Designing a minibinder against a putative ArsR family regulator from Verrucomicrobiota

Target sequence: MATKKVKADRCVTMLKALADEHRWDIVRTLLAESLSVSQLGERLGMPQPNVSKHLAILRAAGIVVTERVGKEVRGGIAAAFRAELSRNKNRLDLGCCSFDFNAARK

Starting binder sequence: GEEEEKIEKAIEKIREFLAKFYPEEFVEEQVKELEEFDNFEILVDYFEFAAYLSIGDEVEEGEDEEEEYEEKADEFDEFIEELKEELQ

Here is the predicted structure of the unmutated complex.
Amino acid sequence: MATKKVKADRCVTMLKALADEHRWDIVRTLLAESLSVSQLGERLGMPQPNVSKHLAILRAAGIVVTERVGKEVRGGIAAAFRAELSRNKNRLDLGCCSFDFNAARK
Amino acid sequence: GEEEEKIEKAIEKIREFLAKFYPEEFVEEQVKELEEFDNFEILVDYFEFAAYLSIGDEVEEGEDEEEEYEEKADEFDEFIEELKEELQ
């Protein structure tokens, strides 16, 4: 019973974090390389305040980590999240659903 | 509820903090952005990211750029840390 509730809570948390076109793009981009907020904005054609909002949401979900480096804020994939994907062929399996990060971006 | 009350208190503290450095019009625009959040942790993280980027834009390029940035960033770091301790 406690295990089912914990999985459901995580499923909802991950769905909320990843069910957005922009956050999906950010995660896929960061899986390839760590980038600053300004670099993410340029790469994805996204205003920096929007990138900041998305990074805050992704950080709260445990998907990304952020670090201040000089005048920049850099984002990267959290080590625990990357390790989980590596064990699952780059898939995040929540029980209720799964996210496949292997698919080509189109 | 407790989360909503925490957010309201955080926004009030942020308004007071920003008023030390910025004109009222700017402060209220920033506060308005923060009212969109319904999660305290996300609100504070967003404020932190936005503050560092804003400080970076405000600091003149030049010989004292890094020192000036670090001094202002330290003031915001202290405030953010205190905010988290008081309201978590």

The target is a putative ArsR family transcriptional regulator from Verrucomicrobiota, and the sequence shown may be just one domain of it. The site of interest includes a helical stretch running from Gln48 to Ala60, the nearby Val37, and the strands and connecting loop between Thr66 and Val73. It mixes small and nonpolar side chains with the positive charges of Lys53, Arg59, Arg68 and Lys71.

The binder is a helical protein of 88 residues, rich in glutamate, and at the outset it has no reliably modelled position on the target. Every structure and outcome here is computed, and no affinity has been measured. Each variant makes one change to the parent, meaning the best design up to that point.

1. Were the binder to carry A73V in its fourth helix, how would it fare against the target? Likely on par with the parent. Valine adds a little nonpolar bulk, but the binder finds no dependable placement with either Ala73 or Val73. With no settled interface to compare, the result says little about what this position prefers. The change is not kept.

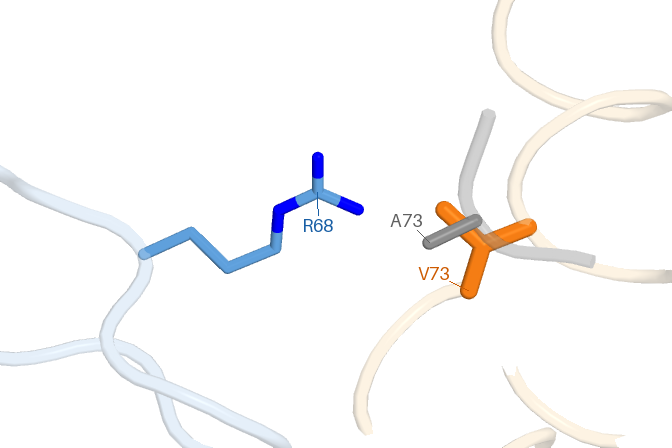
A73V is shown with target Arg68, with the old side chain in gray, the new one in orange and the target's residues in blue. In every panel, a dashed line is a polar contact in that particular model; the text follows the consensus of the predictions, so the two can differ.

2. Does E36D, in the binder's second helix, help or harm predicted binding? Neither, really. Aspartate keeps the negative charge of Glu36 on a side chain one carbon shorter. This conservative change leaves the binder's position on the target as uncertain as before, and the starting design remains the parent.

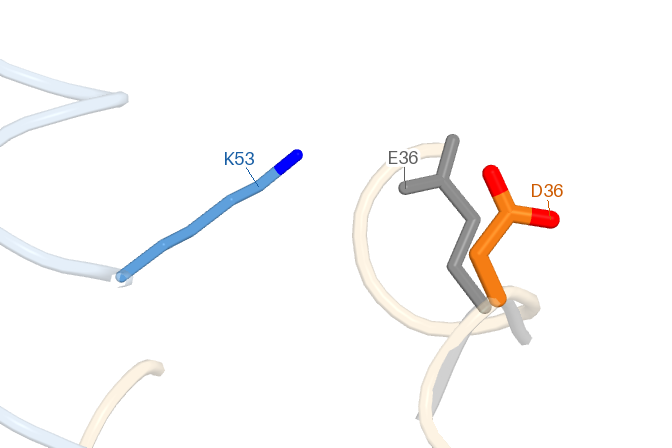
E36D is shown with target Lys53.

3. Does D45Y, in the binder's third helix, set the design back? No, it is predicted to improve it greatly. Where the Asp45 design has no clear way of docking, the variant settles with Tyr45 lying against target Ala56, Arg59 and Ala60. The small alanines leave room for a broad ring, and the long stem of an arginine offers more surface to lean on. Covering that patch probably gives the binder the anchor it lacked. D45Y is carried forward into the new parent.

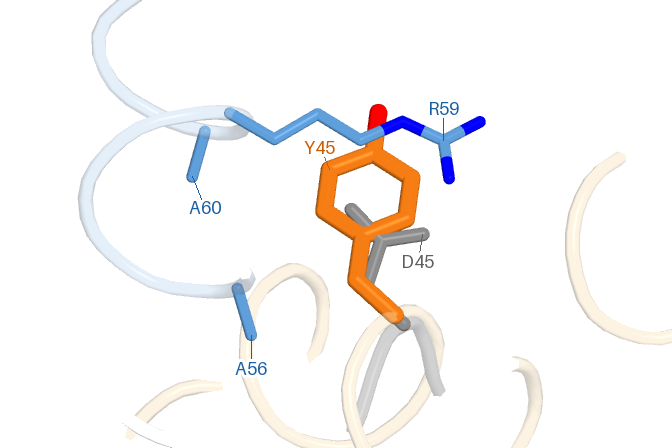
D45Y is shown with target Ala56, Arg59 and Ala60.

4. How would the binder fare with L53E, further along the third helix? Likely worse than the parent. Binder Leu53 touches target Val37 and Val73, whereas Glu53 keeps only the contact with Val37. Valines suit a nonpolar partner and offer nothing to a carboxylate, so the loss probably reflects both thinner packing and a charge in an oily spot. Leu53 stays.

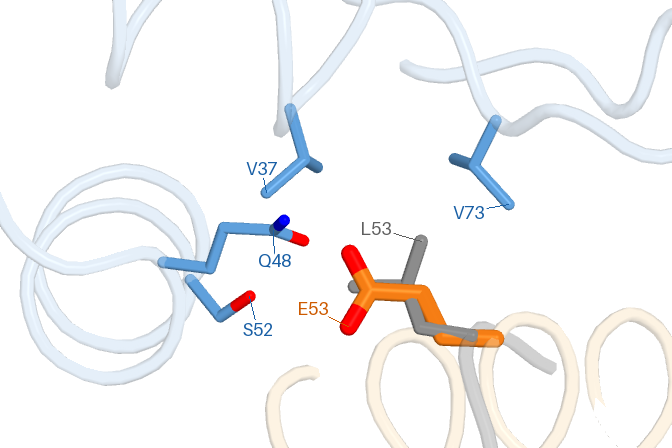
L53E is shown with target Val37, Gln48, Ser52 and Val73.

5. Is D57E, also in the third helix, expected to help or harm binding? It makes little difference. Neither Asp57 nor Glu57 of the binder holds a lasting contact with the target. Lengthening the side chain while keeping its charge brings no new partner within reach, and the parent stands.

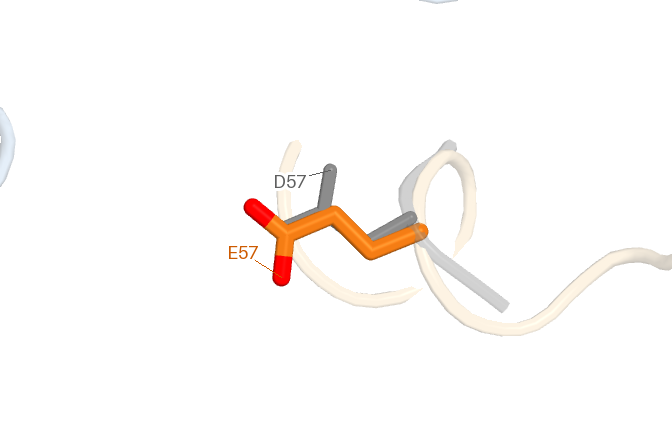
D57E is shown in close-up, with no target residue near enough to be drawn.

6. Does Y46Q, in the third helix, undermine what the parent does well? Yes, and the predicted loss is large. Binder Tyr46 rests against target Ser52 and Lys53, and with Gln46 the whole binder loses its well-defined position. Glutamine can form hydrogen bonds, but it lacks the broad, rigid face that a ring can lay along a lysine side chain. That face is probably what is missed. The change is dropped.

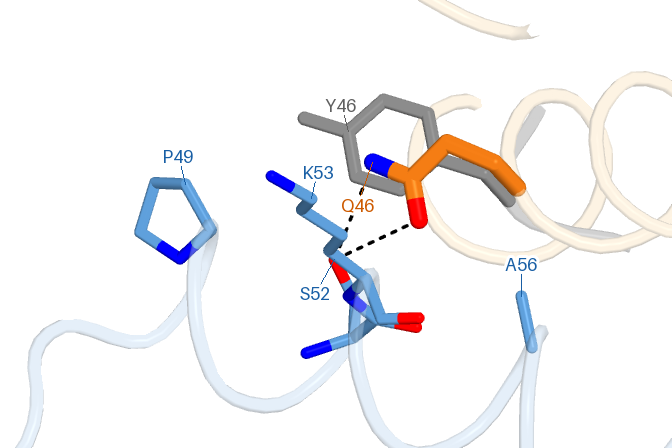
Y46Q is shown with target Pro49, Ser52, Lys53 and Ala56.

7. Were the binder to carry Y46N, how would it compare? Likely far worse than the parent. Asn46 gives up the tyrosine's contacts with target Ser52 and Lys53, and the complex can no longer be modelled with confidence. Amides of two different lengths give the same result, which suggests that a polar tip cannot stand in for the ring. Tyr46 is retained.

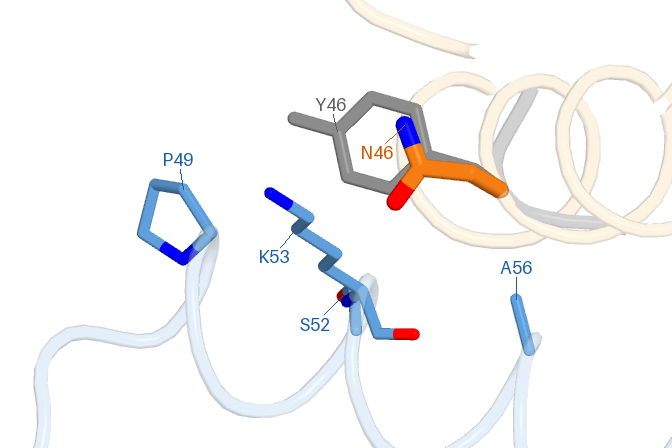
Y46N is shown with target Pro49, Ser52, Lys53 and Ala56.

8. Does F49I, in the middle of the third helix, help or harm predicted binding? It helps a great deal. Binder Phe49 touches target Ser52, Leu55, Ala56, Thr66 and Val73, while the smaller Ile49 keeps to Ser52 and Val73. The contacts alone do not explain the gain. One possibility is that the ring is too bulky here and that isoleucine, still nonpolar, lets the helix sit more comfortably. Touching more of the target need not mean fitting it better. F49I joins D45Y in the parent.

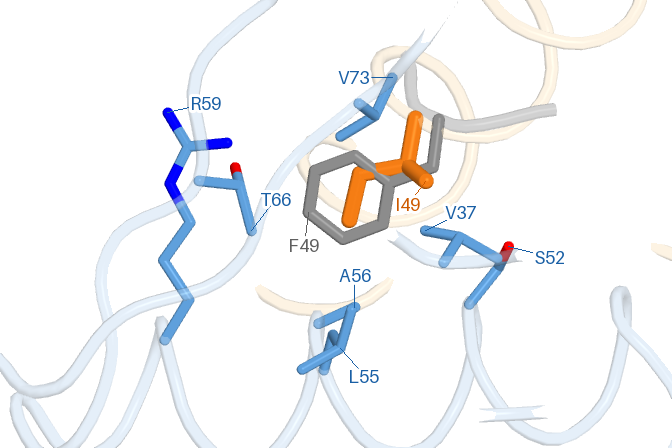
F49I is shown with target Val37, Ser52, Leu55, Ala56, Arg59, Thr66 and Val73.

9. With Ile49 in place, does the reversal Y45D weaken the design? Yes, it is predicted to. Asp45 still touches target Ala56 and Arg59 and forms a salt bridge with the arginine, but it loses the tyrosine's contact with Ala60. Elsewhere, binder Glu36 pairs with target Lys53, binder Asp74 pairs with target Arg68, and binder Tyr52 meets target Val73. These additions do not make up the difference, so covering the alanine patch seems to be worth more than exposed charge pairs. The variant does stay docked, unlike the starting design, from which it differs only by F49I. The parent keeps Tyr45.

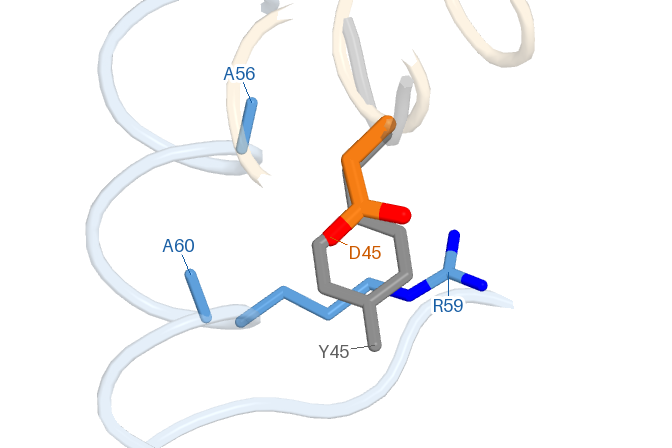
Y45D is shown with target Ala56, Arg59 and Ala60.

10. How would the binder fare with F37R, in the loop before its third helix? Likely far worse than the parent. Binder Phe37 leans on target Lys53, whereas Arg37 touches target Ile57 and comes close to the like charge of target Arg23. Other contacts shift too: binder Phe26 meets target Pro49, and binder Glu33 settles against target Lys53 in a salt bridge. Losing the ring and introducing repulsion could both contribute, and this variant cannot separate them. Phe37 stays.

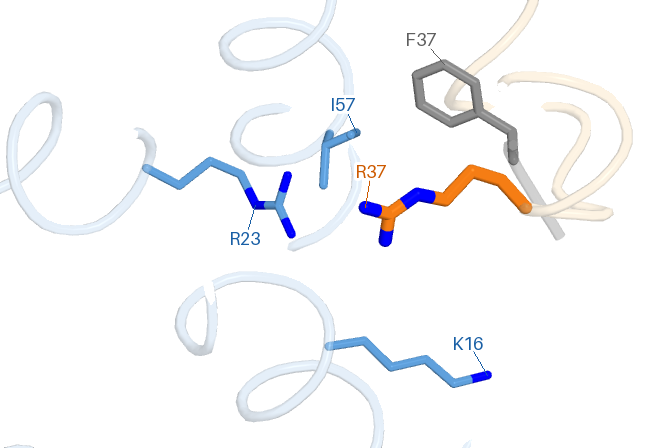
F37R is shown with target Lys16, Arg23 and Ile57, with the old binder laid onto the new pose.

11. Does Y69F, in the fourth helix, help or harm modelled binding? Neither, to any clear degree. Binder Tyr69 lies against target Arg68, Gly70 and Lys71 and makes a hydrogen bond to the backbone of Gly70. Phe69, which has no hydroxyl, keeps only the contact with Lys71. The hydrogen bond therefore appears dispensable, perhaps because water can satisfy that backbone about as well. With nothing gained, the parent keeps Tyr69.

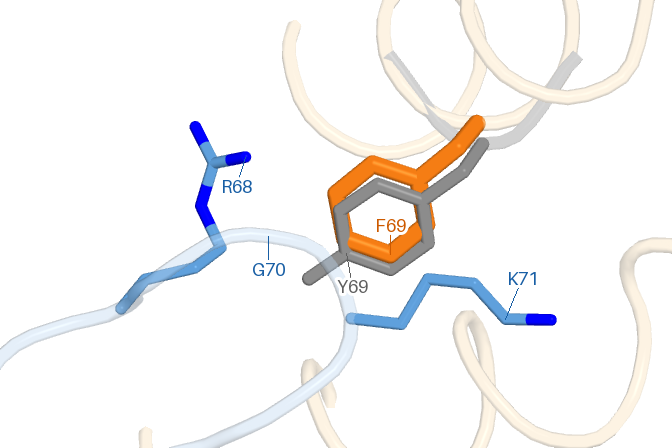
Y69F is shown with target Arg68, Gly70 and Lys71.

12. Does E70K, a charge reversal in the fourth helix, undercut the parent? No, it is predicted to keep pace. Binder Glu70 forms a salt bridge with target Arg68, while Lys70 has no persistent partner on the target. Binder Tyr69 also loses touch with target Gly70. The salt bridge seems to add little, and the flexible lysine can presumably stay clear of the arginine. The change is not adopted.

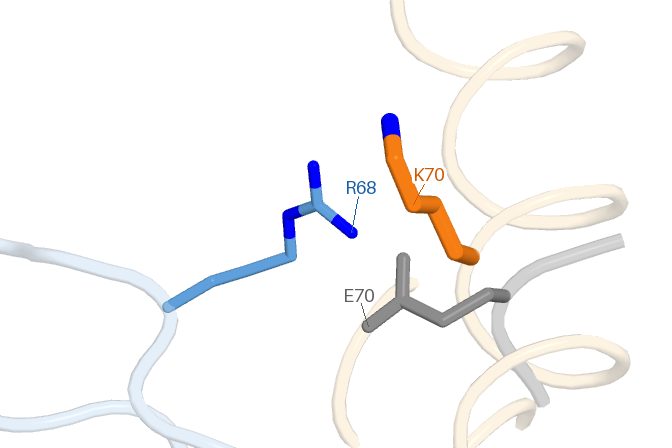
E70K is shown with target Arg68.

13. Were the binder to carry E70L, how would it do? Likely about as well as the parent. Leu70 only grazes target Arg68, giving up the glutamate's salt bridge, and a backbone hydrogen bond from binder Val59 to target Lys71 disappears. Negative, positive and nonpolar side chains all perform alike at binder position 70, which suggests that it carries little of the interface. Glu70 remains.

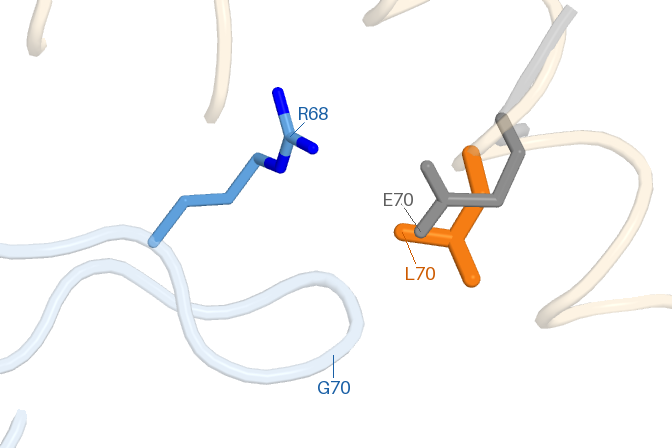
E70L is shown with target Arg68 and Gly70.

14. Is A73D, in the fourth helix, expected to help or harm binding? It is expected to harm it. Binder Ala73 just brushes target Arg68, and Asp73 forms a salt bridge with it. At the same time, binder Tyr69 loses its packing against target Gly70 and Lys71. The new pairing may draw the helix away from the target's loop, or may not repay the cost of taking a carboxylate out of water. The change is discarded.

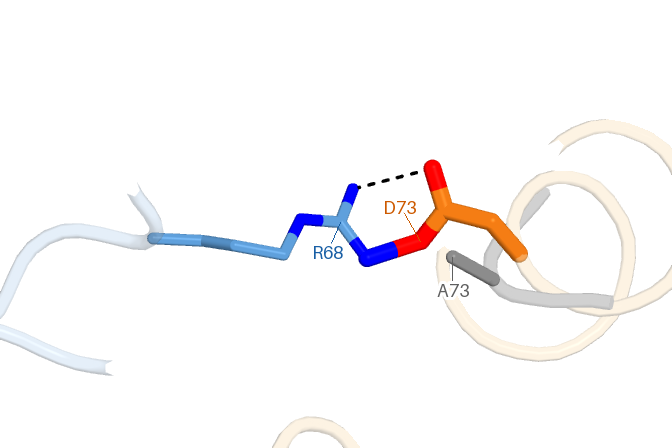
A73D is shown with target Arg68.

15. Does Y46K, in the third helix, erode what the parent achieves? Yes, severely, according to the prediction. With Lys46 in place of the ring that meets target Ser52 and Lys53, the binder has no trustworthy docked position. A positive charge beside target Lys53 may be unwelcome, but neutral glutamine and asparagine are also very costly here. The missing ring is the simplest explanation for all three, and Tyr46 stays.

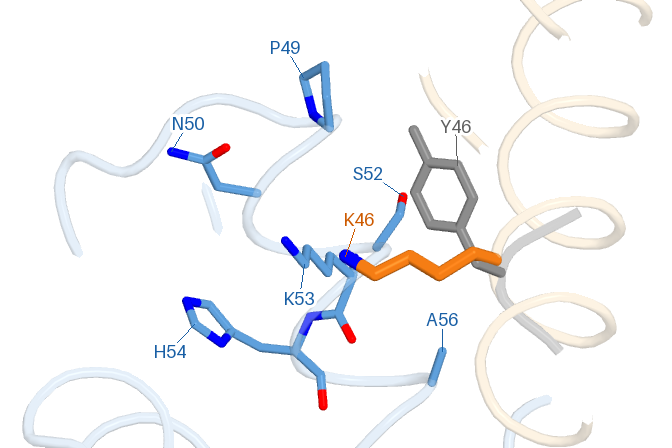
Y46K is shown with target Pro49, Asn50, Ser52, Lys53, His54 and Ala56, with the variant laid onto the earlier design's pose.

16. How would the binder fare with A73L in its fourth helix? Likely better than the parent. Leu73 turns the alanine's glancing touch into real packing against target Arg68. This outweighs several losses: the backbone hydrogen bond from binder Val59 to target Lys71, the contact of binder Glu65 with that lysine, and the contact of binder Tyr69 with target Arg68. Set beside A73D, the result suggests that this position does better by covering the arginine than by pairing with its charge. The earlier valine was tried before the binder had a settled position, so it offers no fair comparison. A73L is carried forward.

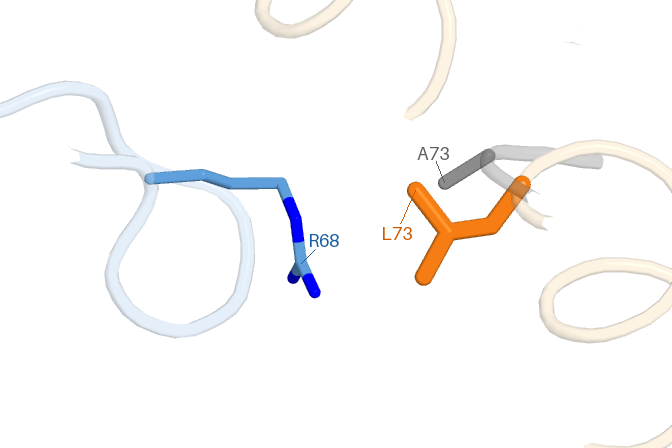
A73L is shown with target Arg68.

17. Does E25K, in the second helix, help or harm predicted binding? It has no real effect. Binder Glu25 makes no sustained contact with the target, and neither does Lys25. The reversed charge is probably too far from the interface to matter, and the parent is unchanged.

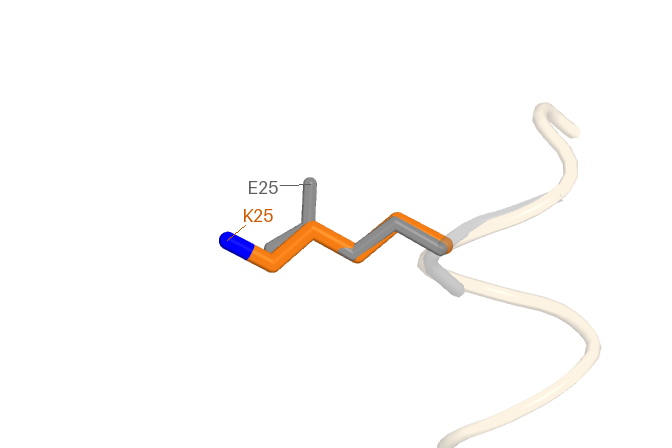
E25K is shown in close-up, with no target residue near enough to be drawn.

The best design overall is the sixteenth variant, which combines D45Y, F49I and A73L. It has a confidently modelled interface and is predicted to bind far better than the starting design.

Final binder sequence: GEEEEKIEKAIEKIREFLAKFYPEEFVEEQVKELEEFDNFEILVYYFEIAAYLSIGDEVEEGEDEEEEYEEKLDEFDEFIEELKEELQ

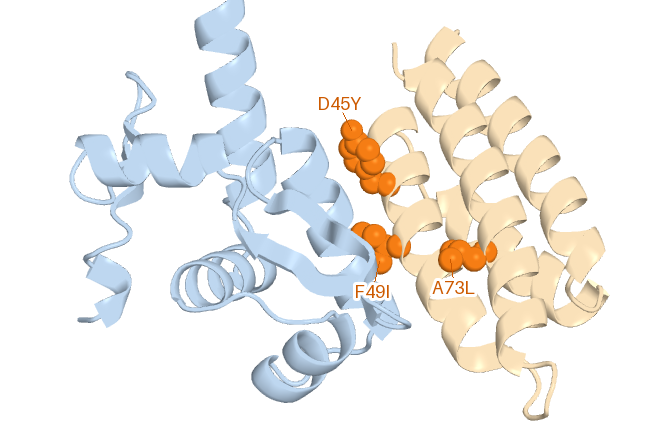
The whole final complex is shown with the target in pale blue, the binder in pale orange and the side chains that differ from the start as orange spheres.

What does this target want from a binder? The predictions favor a helix that presents aromatic and nonpolar side chains to the site. On the binder's third helix, they favor a ring at position 45 to cover target Ala56, Arg59 and Ala60, and another at 46 against target Ser52 and Lys53. Position 46 looks especially sensitive, though no ring other than tyrosine was tried at either place. Position 49 does best with the compact isoleucine, which in the final model meets target Ser52, Thr66 and Val73. Position 53 suits a leucine against target Val37, Glu72 and Val73. On either side of this helix, the predictions favor Phe37 against target Lys53 and Leu73 against target Arg68.

Other contacts in the final model were never tested directly. Binder Glu41 touches target Ala60, binder Ile42 meets target Ala56 and Ile57, and binder Tyr52 lies against target Arg68. Binder Glu48 forms a salt bridge with target Arg59, while binder Lys84 sits near that same positive charge, at an unknown cost. Binder positions 25, 57 and 70 tolerate the changes tried, and Tyr69 can spare its hydroxyl.

The predictions argue against the bulkier phenylalanine at binder position 49, amides or lysine at 46, arginine at 37, and acidic side chains at 45, 53 or 73. Although the site is rich in positive charge, an added salt bridge does not ensure a better design. What the predictions favor most is well-fitted packing over the target's small residues and along its lysine and arginine side chains.